# Designing a minibinder for a carboxymuconolactone decarboxylase-like protein

The target is a bacterial carboxymuconolactone decarboxylase-like domain-containing protein.

Target sequence: MVSAGPFLDRAVPEAWRAAQGLATTVRDAASARGLSAPESELVKVRVSQLNRCAYCLDLHSREARRAGVAQQKLDLLPAWREVALFDERERAVLAVAEAATTLPVTDEADADLLGARSALGDDAFVAAAWVAATINAFNRISILSRHPVRLRDDDGTVTR

Starting binder sequence: DSDERDEVLRLLKELLKAAEENGASGMMIDAIKDAISLTEHYDDDEDFIEDVDNFIWFAFNNPF

Folding the sequences together gives this model.
């Protein structure tokens, strides 16, 4: 059931404008630091799965496919540690997504972050961390606002 | 009412054309298409304005 709530973006438009500025800056920084669009979308989808943000899952599963992420990667993403489908950089950005979202950071997560930094290099690692932090904020804005998830037909066309 | 819905659709379709001509992001293009389809799927006598306006407010301004 779709419900209208107080949308945080409409209720405090100045806060929403600041969030837009952060998001634009992070997107541009990620591009400049060598984090690819598919890698960025993998982070966004995985964080949105962990936080159970339905709006962001609908958006970013589609954006990930647009960026070229294979459907099988999206289907198996919740089990990414268990499969060989994801390459070294993809596993690194997913480790960052996990560590940024499932707090506090455990010793195992610290080890994963060290490996991720080695695989990505400092620039892409910092970018992935900023993308993960930013999507975490946007997940919460959508969850607390109760942004509705639109119904789509098999072609992806909004019907309600 | 159908006249109101037709006018909103006309404006959104003009916006889509402009966005495509100006090389807007795929995310923006999809948001506009979603708004068009959402508006099209309302019945002629349903009140759709608040729902579509709320959708546009967030979806058109989300760069992330």
């Amino acid at each position: 059931m779709v419900s209208a709530g107080p949308f945080l973006d409409r209720a405090v438009p100045e806060a929403w404008r600041a969030a837009q500025g952060l998001a634009t800056t992070v997107r541009d920084a990620a591009s400049a630091r060598g984090l690819s669009a598919p890698e960025s979308e993998l982070v966004k989808v995985r964080v949105s799965q962990l936080n159970r943000c339905a709006y962001c899952l609908d958006l970013h599963s589609r954006e990930a496919r647009r960026a070229g992420v294979a459907q099988q990667k999206l289907d198996l993403l919740p089990a990414w540690r268990e499969v060989a489908l994801f390459d070294e950089r993809e596993r690194a950005v997913l480790a960052v997504a996990e560590a940024a979202t499932t707090l506090p950071v455990t010793d195992e997560a610290d080890a994963d972050l060290l490996g991720a930094r080695s695989a990505l290099g400092d620039d892409a690692f910092v970018a992935a961390a900023w993308v993960a932090a930013t999507i975490n904020a946007f997940n919460r804005i959508s969850i607390l606002s109760r942004h509705p998830v639109r119904l789509r037909d098999d072609d992806g066309t909004v019907t309600r | 009412d159908s006249d109101e819905r037709d006018e909103v659709l006309r404006l959104l379709k003009e916006l889509l054309k402009a966005a495509e001509e100006n090389g807007a992001s795929g995310m923006m293009i999809d948001a506009i298409k979603d708004a068009i389809s959402l508006t099209e799927h309302y019945d002629d006598d349903e009140d759709f304005i608040e729902d579509v306006d709320n959708f546009i407010w967030f979806a058109f301004n989300n760069p992330f």

Every structure and binding outcome described here is computed rather than measured.

## Binder helices facing target Glu63 and Arg150

The first variant has glutamine in place of Met27, in binder helix 2, and is predicted to strengthen binding. Both side chains rest against target Leu59 and Glu63. A polar amide may suit this partly charged surface better than methionine, although the contacts do not establish why. Binder Asn61 even loses its backbone hydrogen bond to target Gln20. This variant becomes the parent sequence, on which further substitutions are made and against which they are judged.

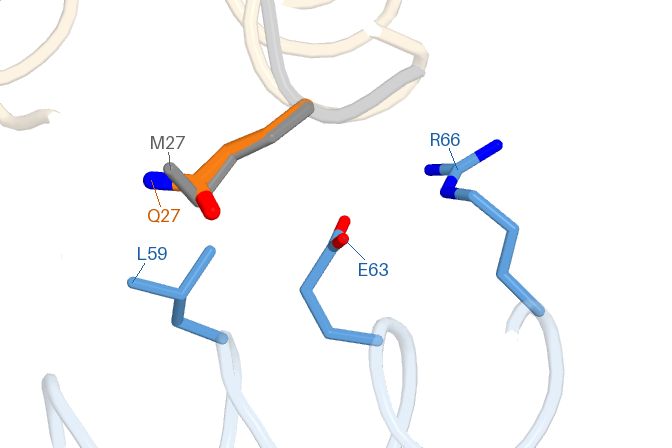
Glutamine (orange) in place of binder Met27 (gray), with target Leu59, Glu63 and Arg66 in blue. Each close-up shows one of several predicted models, with close polar atoms joined by dashes; the discussion ignores those that don't recur across predictions.

With glutamate in place of Asp51, in binder helix 3, predicted affinity is lower. Glutamate keeps the salt bridge to target Arg150 and adds packing against it, but binder Ser37 and Leu38 lose interactions with target Val158, and binder Trp57 leaves target Pro13. The longer side chain may preserve the charge pair only by displacing the binder.

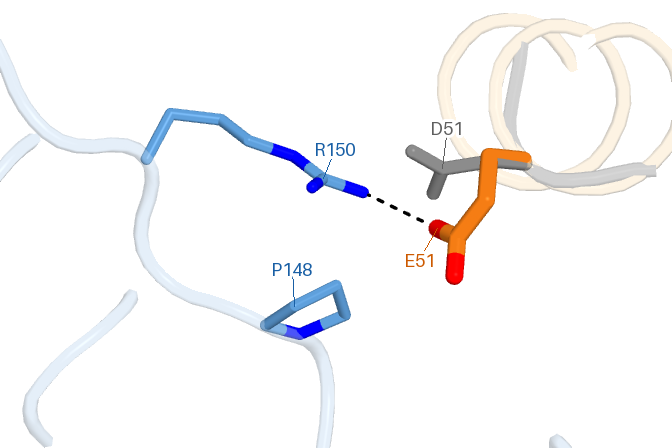
Glutamate in place of binder Asp51, beside target Pro148 and Arg150.

## The aromatic site around target Trp16 and Tyr55

Asparagine in place of His41, in binder helix 2, comes together with tryptophan in place of Phe58, in helix 3. The variant underperforms in silico. Asn41 stays against target Thr159 and hydrogen bonds to the backbone of Val158, a bond that binder Ser37 gives up. Trp58 retains phenylalanine's contacts with target Asp9, Trp16, Tyr55 and His147, reaches Phe138 and Ile141, and hydrogen bonds to Tyr55. These mostly added contacts do not explain the decline.

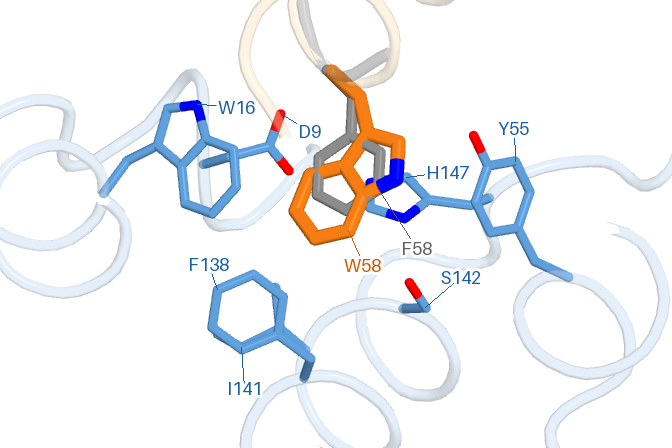
Tryptophan in place of binder Phe58, among target Asp9, Trp16, Tyr55, Phe138, Ile141 and His147.

Tryptophan in place of binder Phe58 is next tried alone, and the predicted effect is negative. The larger ring again reaches target Phe138 and Ile141, now with hydrogen bonds to Tyr55 and His147. Neighbouring binder Trp57 trades its bond to the backbone of target Asp9 for one to the side chain. The extra bulk may disturb how helix 3 sits: more contacts need not mean a better fit.

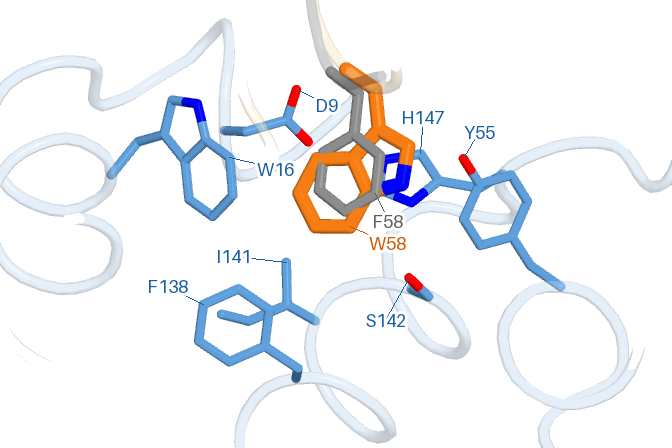
Tryptophan in place of binder Phe58, with target Trp16, Tyr55, Phe138, Ile141 and His147 around it.

Combining tryptophan in place of Phe58 with glycine in place of Asn61, at the end of binder helix 3, leaves predicted affinity about the same, and the parent sequence is retained. Trp58 still hydrogen bonds to target Tyr55 and His147. Binder position 61 exchanges packing against target Trp16 for a backbone hydrogen bond to Gln20. Comparison with tryptophan alone suggests that glycine offsets its cost. The Gln20 bond appears in both variants, so the benefit may instead come from glycine's small size or flexible backbone.

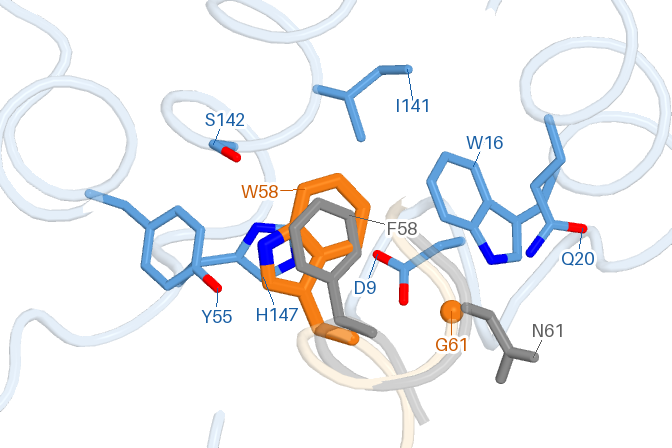
Tryptophan and glycine in place of binder Phe58 and Asn61, near target Trp16, Gln20, Tyr55 and His147.

## Target Arg150 and the face of binder helix 2

Serine in place of binder Asp51 is predicted to weaken binding greatly. The salt bridge with target Arg150 disappears, and the short, neutral serine hardly reaches the arginine. Interactions with target Arg66, Val158 and Pro13 are also lost. Taken with the glutamate result, this suggests that the position needs both a negative charge and aspartate's length.

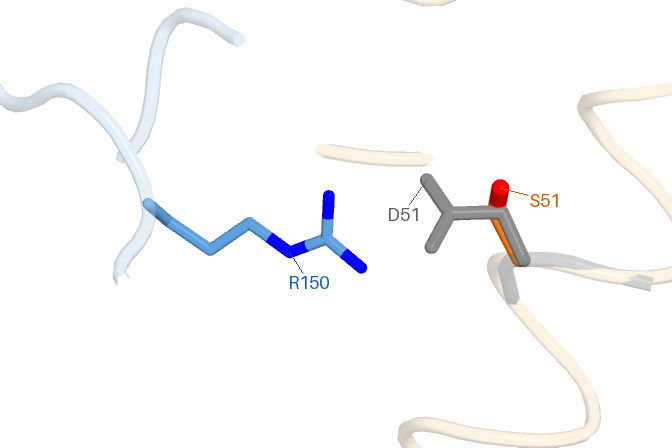
Serine in place of binder Asp51, opposite target Arg150.

Phenylalanine goes in place of both Leu38, in binder helix 2, and Trp57, in helix 3. The modelled interaction gets much weaker. In the parent sequence, Leu38 lies against target Arg150, Val158 and Arg160, while Trp57 touches Asp9, Arg10, Pro13 and Trp16 and hydrogen bonds to the Asp9 backbone. The variant cannot be placed reliably on the target, so its contacts are unknown. Phenylalanine is bulkier than leucine and lacks tryptophan's ring NH, and either change could be responsible.

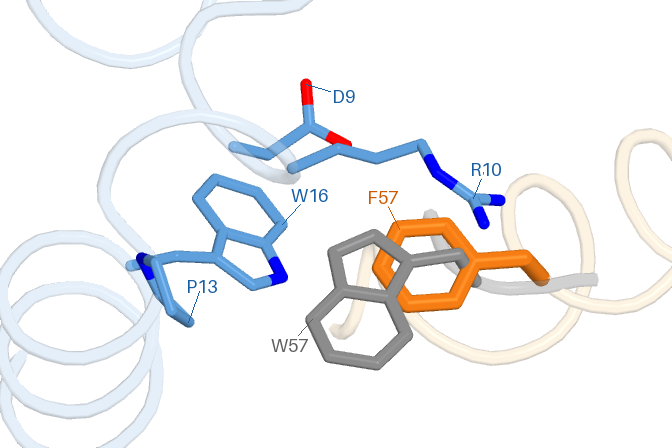
Phenylalanine in place of binder Trp57, with target Asp9, Arg10, Pro13 and Trp16.

With proline in place of Gly26, in binder helix 2, and tryptophan in place of Phe58, predicted affinity is far lower. Position 26 loses its backbone hydrogen bond to target Arg66, and binder Gln27 comes away from target Leu59 and Glu63. Trp58 touches the same residues as phenylalanine. Since tryptophan alone costs less, proline probably adds to the damage, perhaps because its rigid ring keeps this end of the helix from settling against the target.

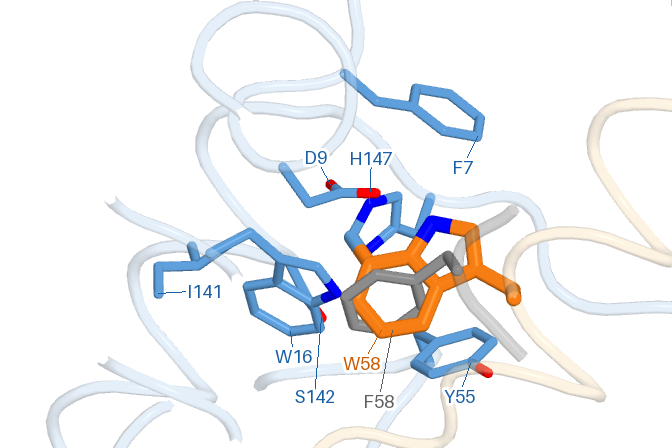
Tryptophan in place of binder Phe58, near target Phe7, Asp9, Trp16, Tyr55 and His147.

Alanine in place of Ser37, in binder helix 2, has an essentially neutral predicted effect and is not carried forward. It keeps serine's packing against target Val158 but cannot hydrogen bond to that residue's backbone. This bond therefore seems dispensable, and its loss is unlikely to explain the earlier declines.

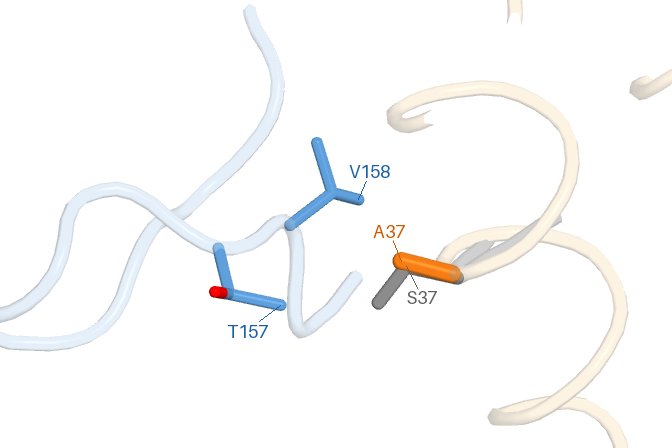
Alanine in place of binder Ser37, beside target Thr157 and Val158.

A variant with phenylalanine in place of both Gln27 and Ser37 of the binder underperforms by a wide margin in silico. The original residues meet target Leu59 and Glu63, and Val158, respectively, but no dependable binding arrangement emerges for the variant. Large rings may not fit along this face of helix 2, although their separate effects are unknown.

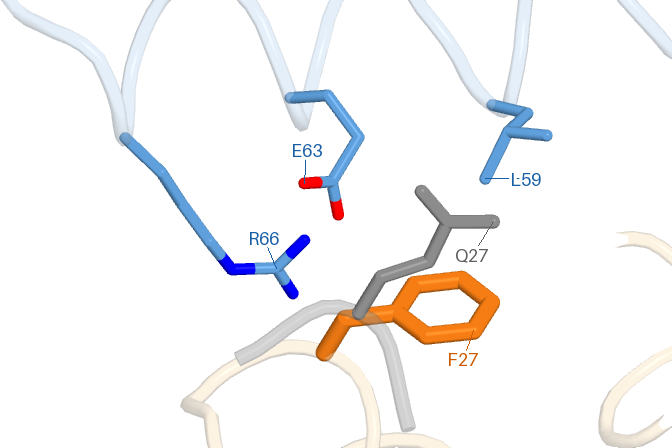
Phenylalanine in place of binder Gln27, with target Leu59, Glu63 and Arg66.

## Binder helix 3 and the loop before it

For lysine in place of binder Phe58, the predicted effect is strongly negative. Lysine forms a salt bridge with target Asp9 and still touches Tyr55 and His147, but no longer meets Trp16. Binder Trp57 also loses its bond to the backbone of target Asp9 and its contact with Pro13. A charge pair apparently cannot replace a well-fitting ring in these aromatic surroundings.

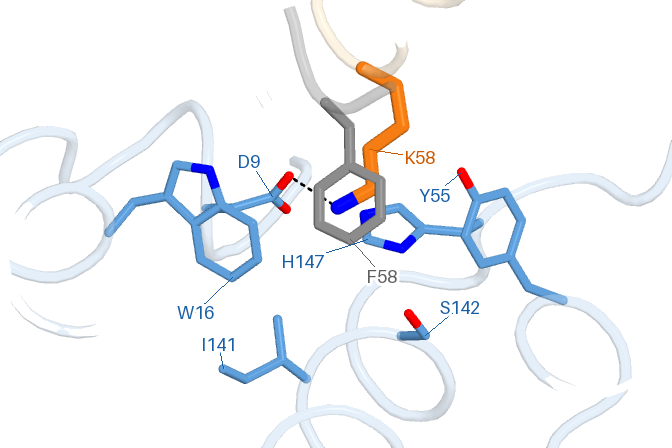
Lysine in place of binder Phe58, among target Asp9, Trp16, Tyr55 and His147.

Proline in place of Asp43, in the loop between binder helices 2 and 3, is paired with glycine in place of Asn61. The modelled interaction gets stronger, and both substitutions join Gln27 in the parent sequence. Asp43 has no lasting contact with the target, whereas Pro43 leans on target Arg160 and may stiffen the loop. Gly61 again swaps contact with target Trp16 for a backbone hydrogen bond to Gln20. Neither substitution is tested alone, so the gain belongs to the pair.

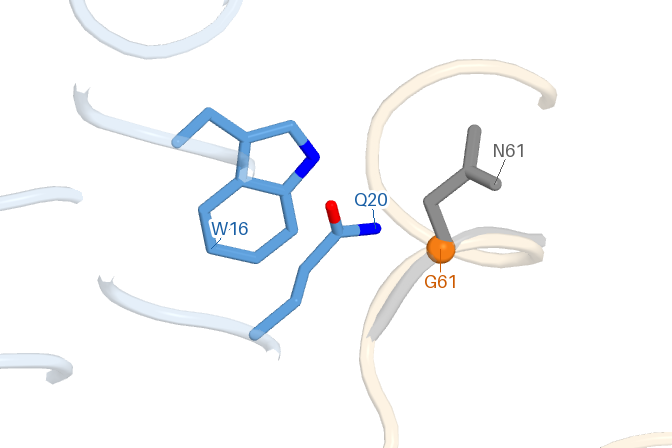
Glycine in place of binder Asn61, near target Trp16 and Gln20.

## The target's arginines

The next variant puts glutamate in place of binder Gly26 and restores aspartate in place of Pro43. It is predicted to weaken binding. Glu26 lies along target Arg66 and forms a salt bridge with it, replacing glycine's backbone hydrogen bond, while binder position 43 loses touch with target Arg160. The new salt bridge seems not to repay these losses, but the cost cannot be assigned to either substitution.

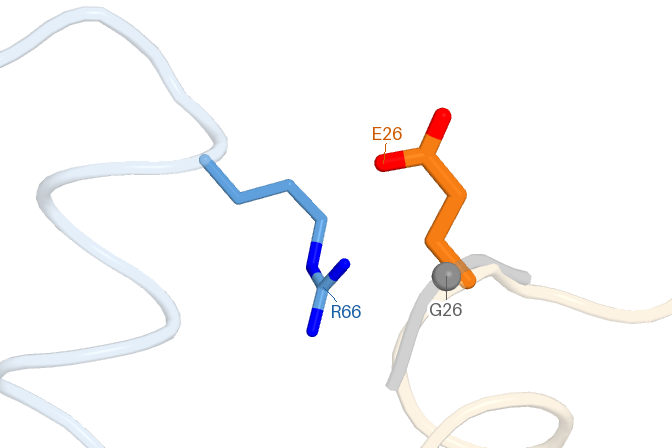
Glutamate in place of binder Gly26, beside target Arg66.

With lysine in place of Asp53, in binder helix 3, predicted affinity is much lower. Aspartate holds target Arg10 through a salt bridge and a backbone hydrogen bond, whereas lysine only grazes it, plausibly because the positive charges repel. Binder Glu50 picks up a salt bridge to that arginine, evidently without making up the difference.

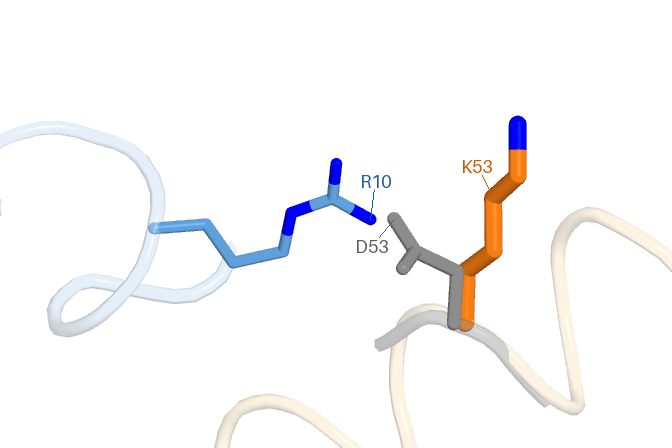
Lysine in place of binder Asp53, opposite target Arg10.

Asparagine in place of Asp34, in binder helix 2, together with phenylalanine in place of Asn54, in helix 3, underperforms severely in silico. Asn34 hydrogen bonds to the backbone of target Val158 but lacks aspartate's salt bridge to Arg152. Phe54 touches target Phe7 and Arg10 without asparagine's hydrogen bond to Arg10. The salt bridge from binder Asp30 to target Arg62 also disappears. Depriving these arginines of polar partners is a likely cause, though neither substitution is isolated.

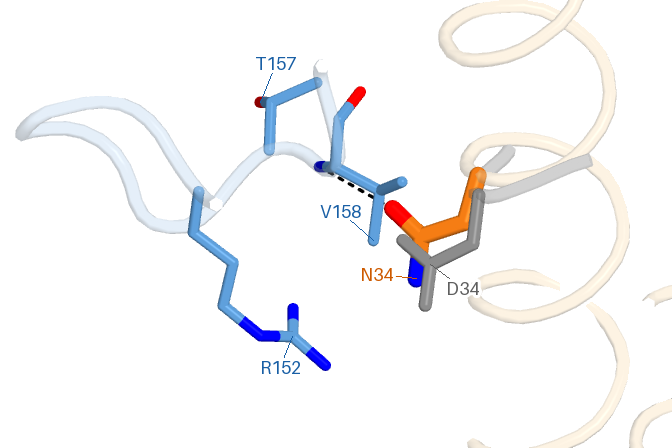
Asparagine in place of binder Asp34, with target Arg152, Thr157 and Val158.

Tyrosine in place of binder Asp34 has a large negative predicted effect, and the parent sequence stays as it is. Aspartate pairs with target Arg152 and sits against Val158, while the variant's position on the target is too uncertain to assign contacts. Lost charge, added bulk or both could account for the result.

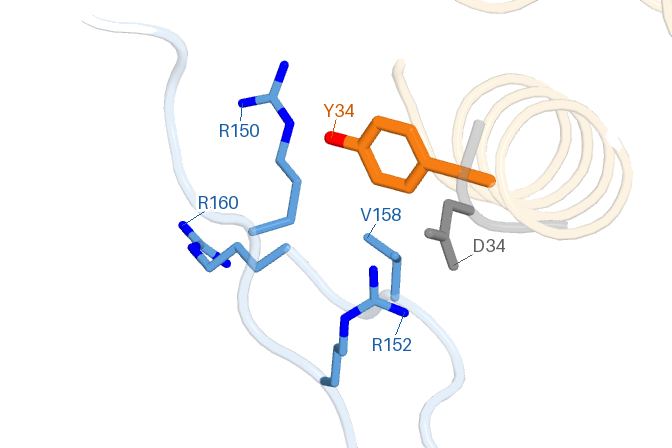
Tyrosine in place of binder Asp34, near target Arg150, Arg152, Val158 and Arg160.

## The whole interface

The best design overall carries Gln27, Pro43 and Gly61. It far outperforms the starting binder in silico, and its interface is predicted with confidence.

Final binder sequence: DSDERDEVLRLLKELLKAAEENGASGQMIDAIKDAISLTEHYPDDEDFIEDVDNFIWFAFGNPF

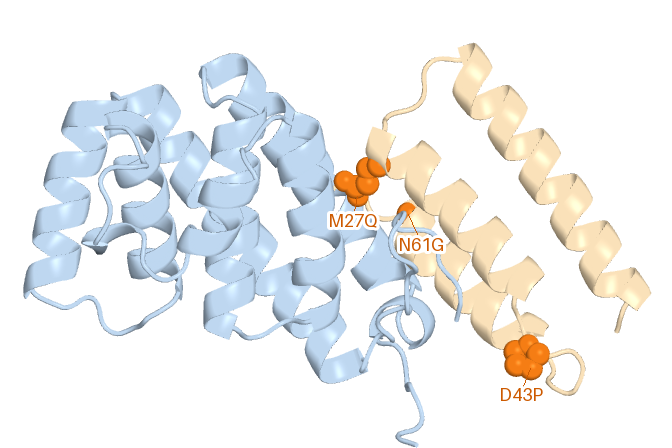
The final complex, with the target in pale blue, the binder in pale orange and the side chains that differ from the start as orange spheres.

The predictions favor acidic binder residues opposite the target's arginines: Asp34 with Arg152, Asp51 with Arg150, and Asp53 with Arg10. Every replacement tried for these aspartates lowers predicted affinity, even glutamate at position 51. Binder Asp30 also pairs with target Arg62 and Arg66, and binder Glu46 with Arg160, though neither is varied.

They also favor aromatic side chains of the appropriate size: binder Trp57 along target Asp9, Arg10, Pro13 and Trp16, and binder Phe58 against Trp16, Tyr55 and His147. Binder Phe64, which is not varied, occupies a largely hydrophobic site that includes target Val26, Val131, Ile135 and Phe138.

Elsewhere on the binder, the predictions favor glycine at 26, glutamine at 27, a small residue at 37, and proline at 43 together with glycine at 61. They argue against neutralizing or reversing the charges that face arginine, introducing large rings on the contact face of helix 2, and exchanging Phe58 for a bulkier or charged side chain merely to gain contacts.